The target is a glutaredoxin family protein from a Solirubrobacterales bacterium.

Target sequence: MRITFLSRPGCHLCDVALDELNSHLKARYAEPGGLRPKDVALDVVNIELDDRLHRRYLERIPVILVDGEEVSDLAFDAERLDAAITLGSEGEG

Starting antibody, with its heavy (HC) and light (LC) variable domains each numbered sequentially: VH: EVQLVESGAEVKKPGASVKVSCKASGYTFTSSIITWVRQAPGQGLEWMGWILTYDDRTNYAQRLQGRVTMTTDTSTSTAYMELRSLRSDDTAVYYCARFGSLDFSDSDENRPPWGQGTLVTVSS VL: DIQMTQSPSSLSASVGDRVTITCRASQSIQMALNWYQQKPGKAPKLLISAAFFLQSGVPSRFSGSGSGTDFTLTISSLQPDDFATYYCQQNLYKDLTFGQGTKLEIK

Here is the predicted structure of the unmutated complex.
Amino acid sequence: MRITFLSRPGCHLCDVALDELNSHLKARYAEPGGLRPKDVALDVVNIELDDRLHRRYLERIPVILVDGEEVSDLAFDAERLDAAITLGSEGEG
Amino acid sequence: EVQLVESGAEVKKPGASVKVSCKASGYTFTSSIITWVRQAPGQGLEWMGWILTYDDRTNYAQRLQGRVTMTTDTSTSTAYMELRSLRSDDTAVYYCARFGSLDFSDSDENRPPWGQGTLVTVSS
Amino acid sequence: DIQMTQSPSSLSASVGDRVTITCRASQSIQMALNWYQQKPGKAPKLLISAAFFLQSGVPSRFSGSGSGTDFTLTISSLQPDDFATYYCQQNLYKDLTFGQGTKLEIK
């Protein structure tokens, strides 16, 4: 499964949410029968690389997607992320 | 399977140009960023630039500005890197790689490896 | 322009050793750091993306950590297949710069 974190340089809200996301994923890896590091990919994507991304997301970053489906914007949402991870891992088989 | 296959080795004289091709297969070509990286003998990796395959927008390394052009041909899923006014210190292996995907539903397992590398030798 | 500085530039180690390689960015790159392994005559192989996410097929003895400006690649128990050159690369900024490399040699 792929987690995409839409960001840009100098975004303070992005720094906070990314730290929360990283801490949350590390806790999930530590759980017995939990998430394995190889089961998840994280991409941090600078929206300034593509004018379409920049226009669409500038006022909304940070944005977190799981397998292309938006989970949250502006703030990290652990419950919605966990729900999306569960659905993604069931679909992966 | 996901692959990047580059064109064959080239031998050039100073002042000539070289155009290296990078043919992609096994994924959606127009949803990616293709990067070009070179490595002179015994040296580290040097980023040269990237191209958005969606609209051919490019970003080049500052020291190569004016000498490099990156293009694509979406009908053949091929990226190209042309380096002009070659000098002996342009002797290197030239790699293409899929840096990222703008299709956020792509999995890591669909990310192609790097191309195999193209040796370009510039000598008199 | 983002500068990426690896340390050390080279090291010698024995099979079974714990090896640590560091990478420092001149500005915060958040977690947008890749680690590559390269053997002579081969293309680089992506080991780790986003500072600590192992790529498929990469042995679990490899791990990554860090965020912001300071990053670490660790090999917990060095194997013969691990003697190679390692590169970090940032991918937050548009100029996707590499570190200068760390050559890991057998002692």

All structures and mutation effects described here are computational predictions, not measurements.

## Variant 1: HC 102 and LC 92

Q: HC L102 packs on target D50, while LC L92 rests on target P9 and hydrogen bonds through its backbone to N46. What follows from L to R at HC position 102 and L to N at LC position 92?

A: Predicted binding is far weaker, with no reliable placement of the antibody. Losing two hydrophobic side chains may be the cause.

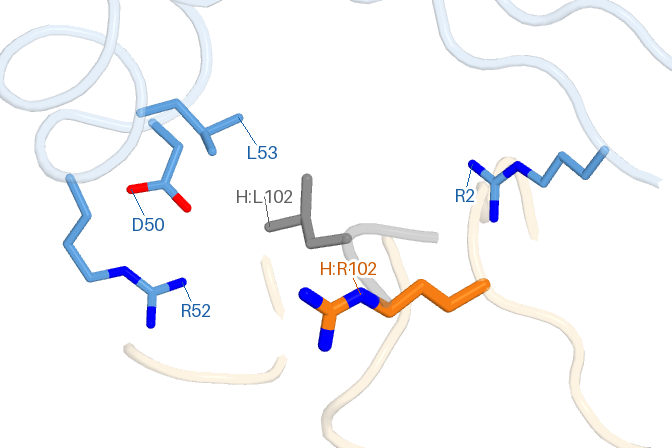
HC L102R, overlaid on the earlier pose near target R2, D50, R52 and L53, with the old side chain gray, the new one orange and target residues blue. In every panel, a dashed line is a polar contact in that particular model; the text counts only contacts that most of the models share.

## Variant 2: LC 92 and 93

Q: LC L92 and Y93 both lie against target P9. How does the design fare with L to W at position 92 and Y to S at position 93?

A: The pair is expected to hurt badly. W92 spreads over target S7, R8, P9, V44 and N46, but S93 leaves P9. The extra bulk may not make up for the tyrosine's lost packing.

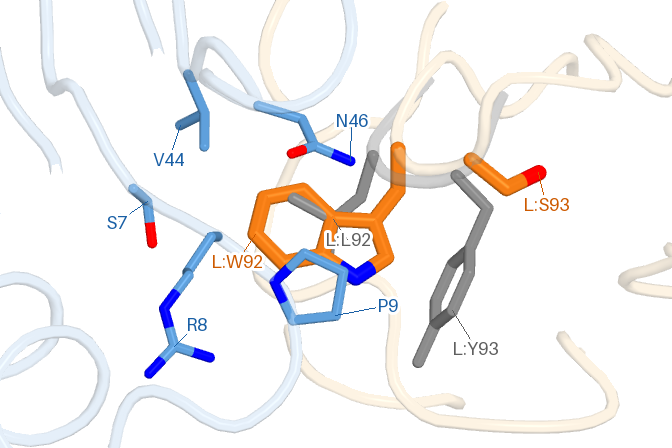
LC L92W and Y93S beside target S7, R8, P9, V44 and N46.

## Variant 3: HC 52 and LC 92

Q: HC L52 packs on target D50, and LC L92 on target P9. What about L to Y at HC position 52 with L to I at LC position 92?

A: This is predicted to be very damaging. I92 keeps the leucine's contacts, but Y52 only grazes target D50 and R52, and LC Q30 leaves target L18. The ring may fit poorly.

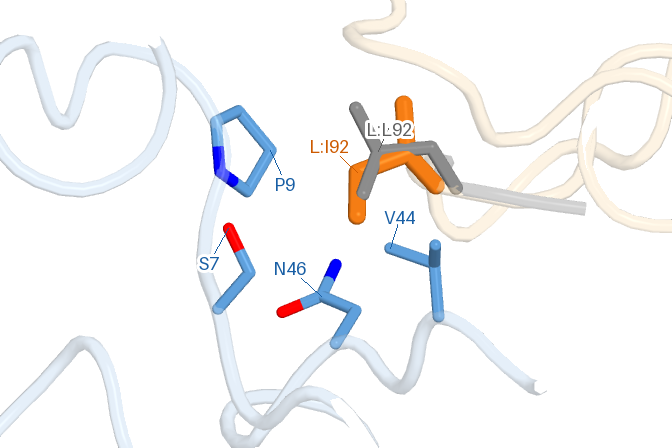
LC L92I beside target S7, P9, V44 and N46.

## Variant 4: HC 111, LC 32 and LC 93

Q: HC R111 brushes target D43, LC A32 packs on target V44, and LC Y93 on target P9. What happens with R to E at HC position 111, A to K at LC position 32 and Y to L at LC position 93?

A: Predicted binding is much weaker, and the complex is too uncertain to interpret. An acid near D43 or a long, charged side chain against V44 could each be costly.

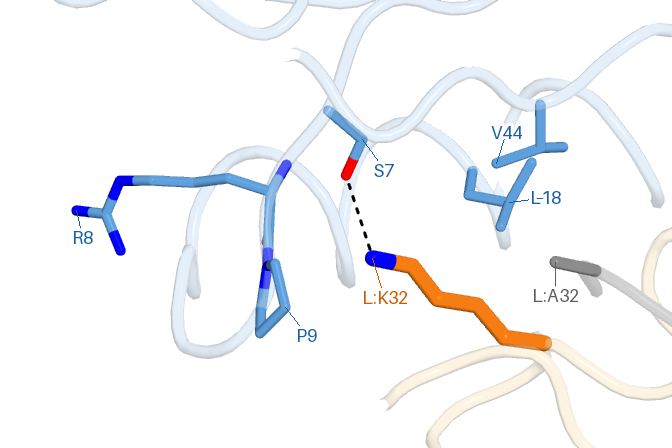
LC A32K near target S7, R8, P9, L18 and V44.

## Variant 5: HC 54 and 103

Q: HC Y54 leans on target R52, and the backbone of HC D103 hydrogen bonds to target R2. What comes of Y to M at position 54 and D to I at position 103?

A: Together they are expected to hurt severely. No dependable pose emerges, so the cause stays open.

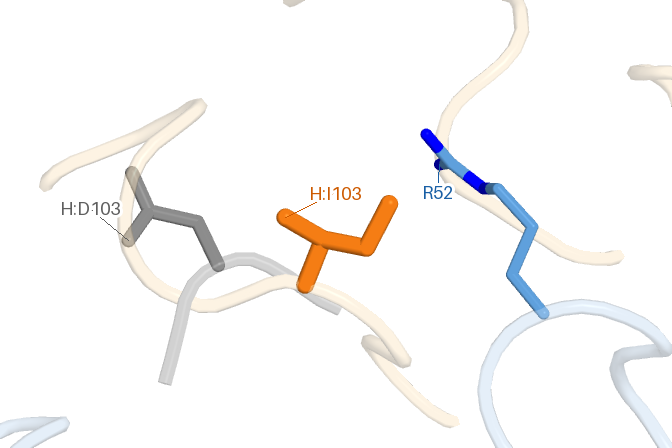
HC D103I near target R52.

## Variant 6: HC 52, LC 49 and LC 53

Q: HC L52 meets target D50, LC framework residue S49 grazes target L42, and LC F53 covers target L25, V40, A41 and L42. What is the effect of L to V at HC position 52, S to E at LC position 49 and F to L at LC position 53?

A: The combination is predicted to be highly damaging. V52 makes no lasting contact, and L53 gives up target L25 and V40 while reaching Y29. E49 approaches target D43, so repulsion probably adds to the poorer packing.

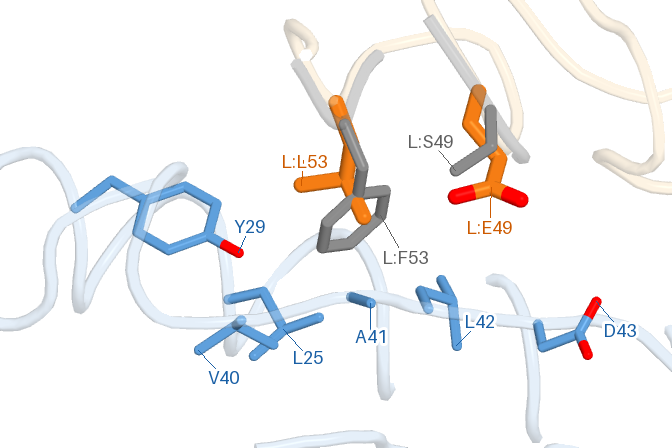
LC F53L and S49E beside target L25, Y29, V40, A41, L42 and D43.

## Variant 7: HC 52 and 101

Q: HC L52 touches target D50, and the backbone of HC S101 bonds to target R2. How do L to T at position 52 and S to L at position 101 fare?

A: Predicted binding is far weaker. T52 merely skims target L49, and L101 lacks the bond to R2. Two contacts seem to be lost without replacement.

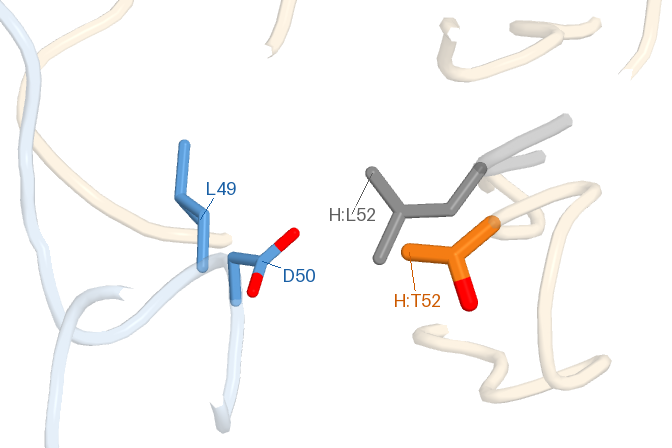
HC L52T near target L49 and D50.

## Variant 8: HC 54, HC 102 and LC 92

Q: HC Y54, HC L102 and LC L92 pack on target R52, D50 and P9, respectively. What results from Y to F at HC position 54, L to A at HC position 102 and L to Y at LC position 92?

A: These mutations are expected to hurt greatly. The antibody shifts, with F54 on target D51, A102 on V45 and Y92 bonding to D15. The move likely costs more than it gains, since HC S101 and F104 lose their backbone bonds to target R2 and G68.

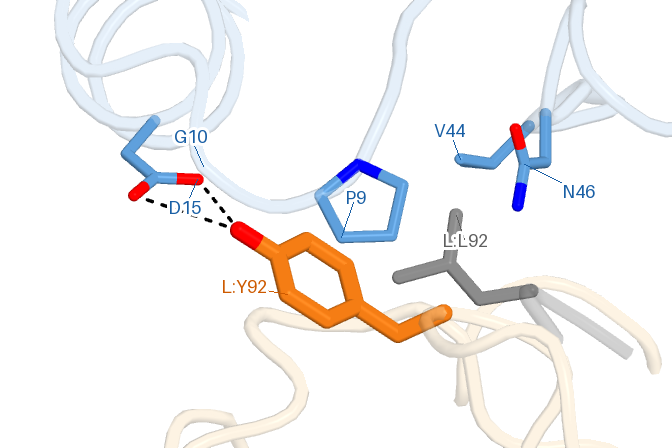
LC L92Y near target P9, G10, D15, V44 and N46.

## Variant 9: HC 54 and 104

Q: HC Y54 contacts target R52, while HC F104 nestles among target T4, L6, L53 and L65. What about Y to W at position 54 and F to W at position 104?

A: The pair is predicted to be severely damaging, leaving no trustworthy pose. Tryptophan may overfill the F104 site, though position 54 could also be responsible.

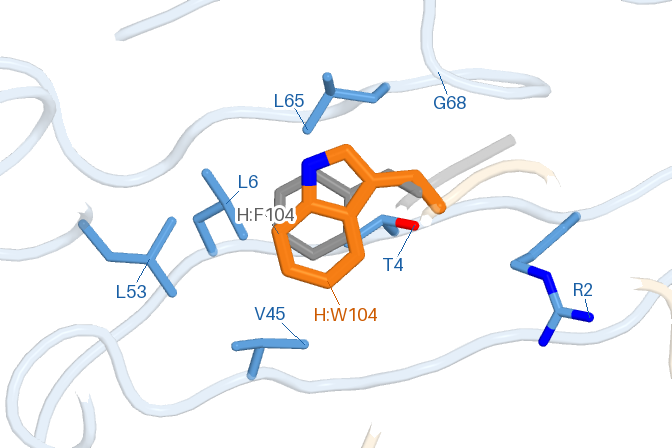
HC F104W among target R2, T4, L6, V45, L53, L65 and G68.

## Variant 10: HC 52 and LC 31

Q: HC L52 packs on target D50, and LC M31 on target L18 and N22. What follows from L to N at HC position 52 and M to Q at LC position 31?

A: Predicted binding is stronger, and this variant replaces the starting design as the current lead. N52 hydrogen bonds to target D50 and the L49 backbone, bonds that Y, V and T did not make. Q31 stays on L18 and bonds to N22. Both amides plausibly suit these polar partners better than hydrophobic side chains do.

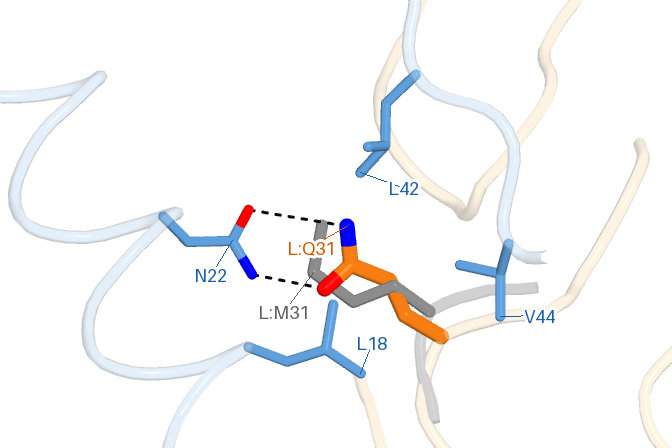
LC M31Q beside target L18, N22, L42 and V44.

## Variant 11: HC 54 and LC 52

Q: In the current lead, HC Y54 rests on target R52 and LC F52 on target N22. What happens with Y to R at HC position 54 and F to W at LC position 52?

A: This is predicted to be advantageous, and both mutations are kept. R54 forms a salt bridge with target D50, despite lying against the like-charged R52. W52 spans target N22, K26 and Y29. Charge pairing, unavailable to M, F or W at HC 54, and a broader LC ring may both contribute.

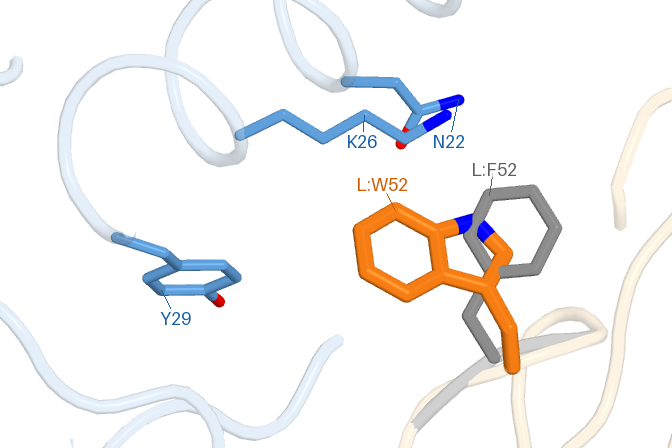
LC F52W against target N22, K26 and Y29.

## Variant 12: LC 31 and 52

Q: LC Q31 touches target L18 and bonds to N22, while LC W52 covers target N22, K26 and Y29. How do Q to Y at position 31 and W to I at position 52 compare?

A: Predicted binding is much weaker than for the current lead. Y31 bonds to target D19 and N22, but I52 reaches only N22. The lost aromatic coverage may outweigh the added bond.

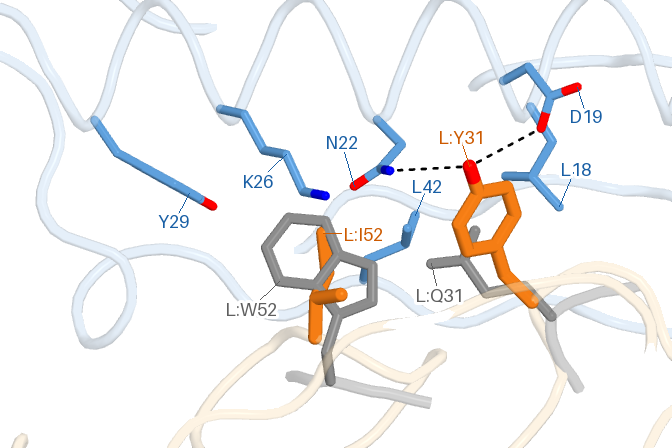
LC Q31Y and W52I near target L18, D19, N22, K26, Y29 and L42.

## Variant 13: LC 31 and 49

Q: LC Q31 contacts target L18 and N22, and LC S49 just reaches target L42. What comes of Q to I at position 31 and S to G at position 49?

A: The pair is predicted to be tolerated, and the current lead stands. I31 packs on target L18 and V44, perhaps offsetting the lost N22 bond. G49 has no stable contact, but the serine offered little.

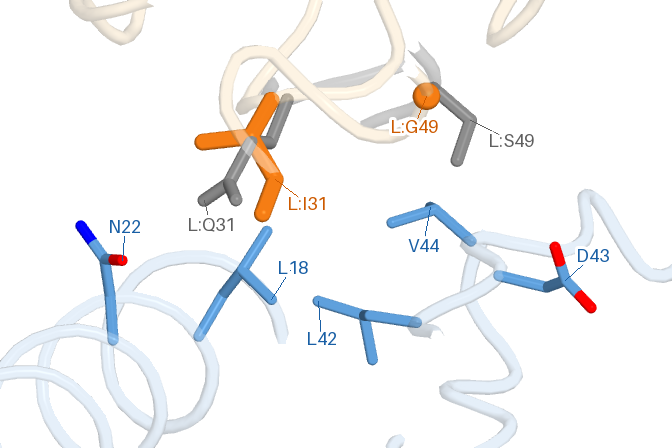
LC Q31I and S49G near target L18, N22, L42, D43 and V44.

## Variant 14: HC 102 and LC 32

Q: HC L102 lies on target D50, and LC A32 on target V44. What is the effect of L to I at HC position 102 and A to R at LC position 32?

A: They are expected to hurt considerably. I102 adds target L53 and R32 still touches V44, but LC Q30 trades its bonds to target S7 and R8 for one to D15, and LC A50 leaves target L42. Arginine may crowd its neighbors, as lysine might have earlier.

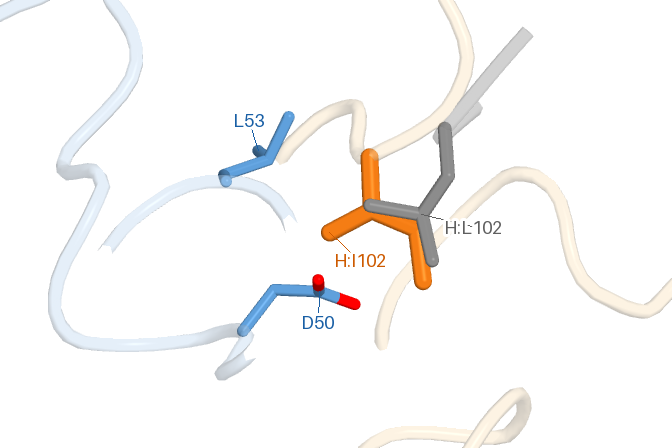
HC L102I beside target D50 and L53.

## Variant 15: HC 57 and 106

Q: HC R57 forms a salt bridge with target D51 and bonds to the E48 backbone, while HC D106 grazes target R2. What about R to Y at position 57 and D to E at position 106?

A: Predicted binding is about the same, so neither mutation is adopted. Y57 has no persistent contact, and E106 still only grazes R2. The salt bridge appears dispensable, perhaps because water competes for it.

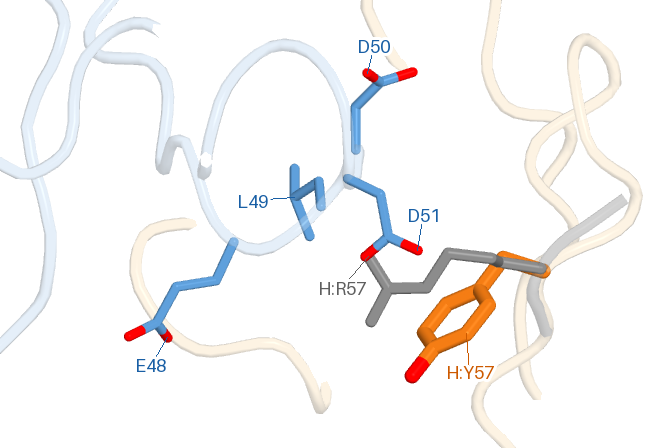
HC R57Y near target E48, L49, D50 and D51.

## Variant 16: HC 100, LC 91 and LC 96

Q: HC G100 and LC L96 make no consistent contact, and LC N91 skims target V44. What results from G to R at HC position 100, N to L at LC position 91 and L to F at LC position 96?

A: The trio is expected to help and enters the current lead. R100 forms a salt bridge with target D43, bonds to the V44 backbone and packs on V45 and L49. F96 also meets L49, while L91 remains marginal. The gain probably comes from filling unused space.

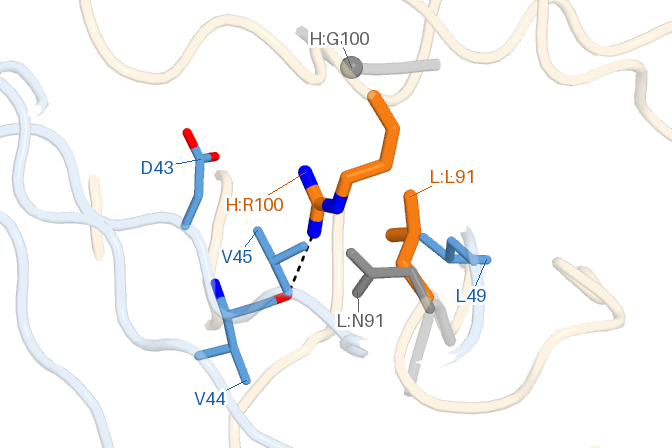
HC G100R and LC N91L beside target D43, V44, V45 and L49.

## Variant 17: HC 100 and LC 92

Q: HC R100 engages target D43, V44, V45 and L49, and LC L92 contacts target P9 and N46. What follows from R to G at HC position 100 and L to V at LC position 92?

A: Predicted binding is weaker, and the current lead is retained. V92 preserves both contacts, whereas G100 loses all of the arginine's. That suggests R100 matters, although the valine may share the cost.

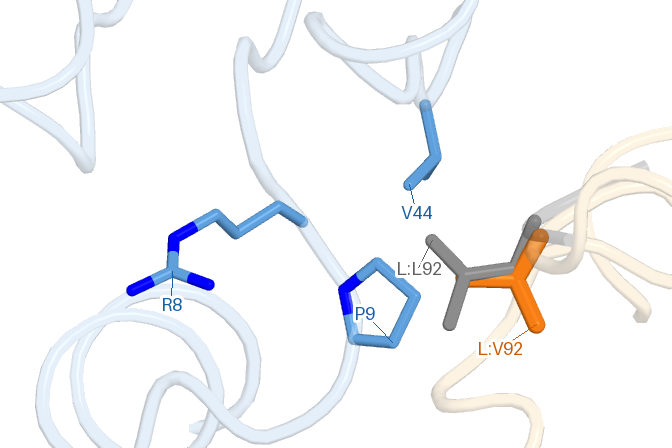
LC L92V beside target R8, P9 and V44.

## The resulting design

Variant 16 is the best overall, with a confidently modelled interface and far stronger predicted binding than the start. It carries HC N52, R54 and R100, and LC Q31, W52, L91 and F96.

Final sequence: VH: EVQLVESGAEVKKPGASVKVSCKASGYTFTSSIITWVRQAPGQGLEWMGWINTRDDRTNYAQRLQGRVTMTTDTSTSTAYMELRSLRSDDTAVYYCARFRSLDFSDSDENRPPWGQGTLVTVSS VL: DIQMTQSPSSLSASVGDRVTITCRASQSIQQALNWYQQKPGKAPKLLISAAWFLQSGVPSRFSGSGSGTDFTLTISSLQPDDFATYYCQQLLYKDFTFGQGTKLEIK

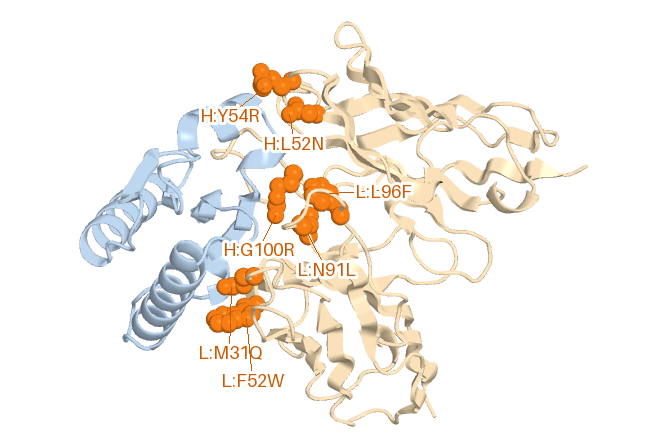
The whole final complex, with the target pale blue, the antibody pale orange and side chains that differ from the start as orange spheres.

## What the target wants

The predictions favor hydrogen bond donors and positive charges facing the target's acids: HC N52 and R54 at D50, and HC R100 at D43. The salt bridge from HC R57 to target D51 seems optional.

Elsewhere they favor well-fitted aromatic rings. HC F104 sits among target T4, L6, V45, L53 and L65, and LC F53 covers target L25 and V40 to L42. LC W52 lies along the target's N22 and K26, LC Y93 on P9, and LC F96 on L49. LC 31 accepts either glutamine or isoleucine.

It appears safest to keep LC A32 small, retain leucine at LC 92 and HC 102, and preserve the bonds from LC Q30 to target S7 and R8. The predictions discourage acids near target D43, smaller side chains at LC 52, 53 and 93, and a larger ring at HC 104. Since every variant combines mutations, these preferences for individual positions remain inferences.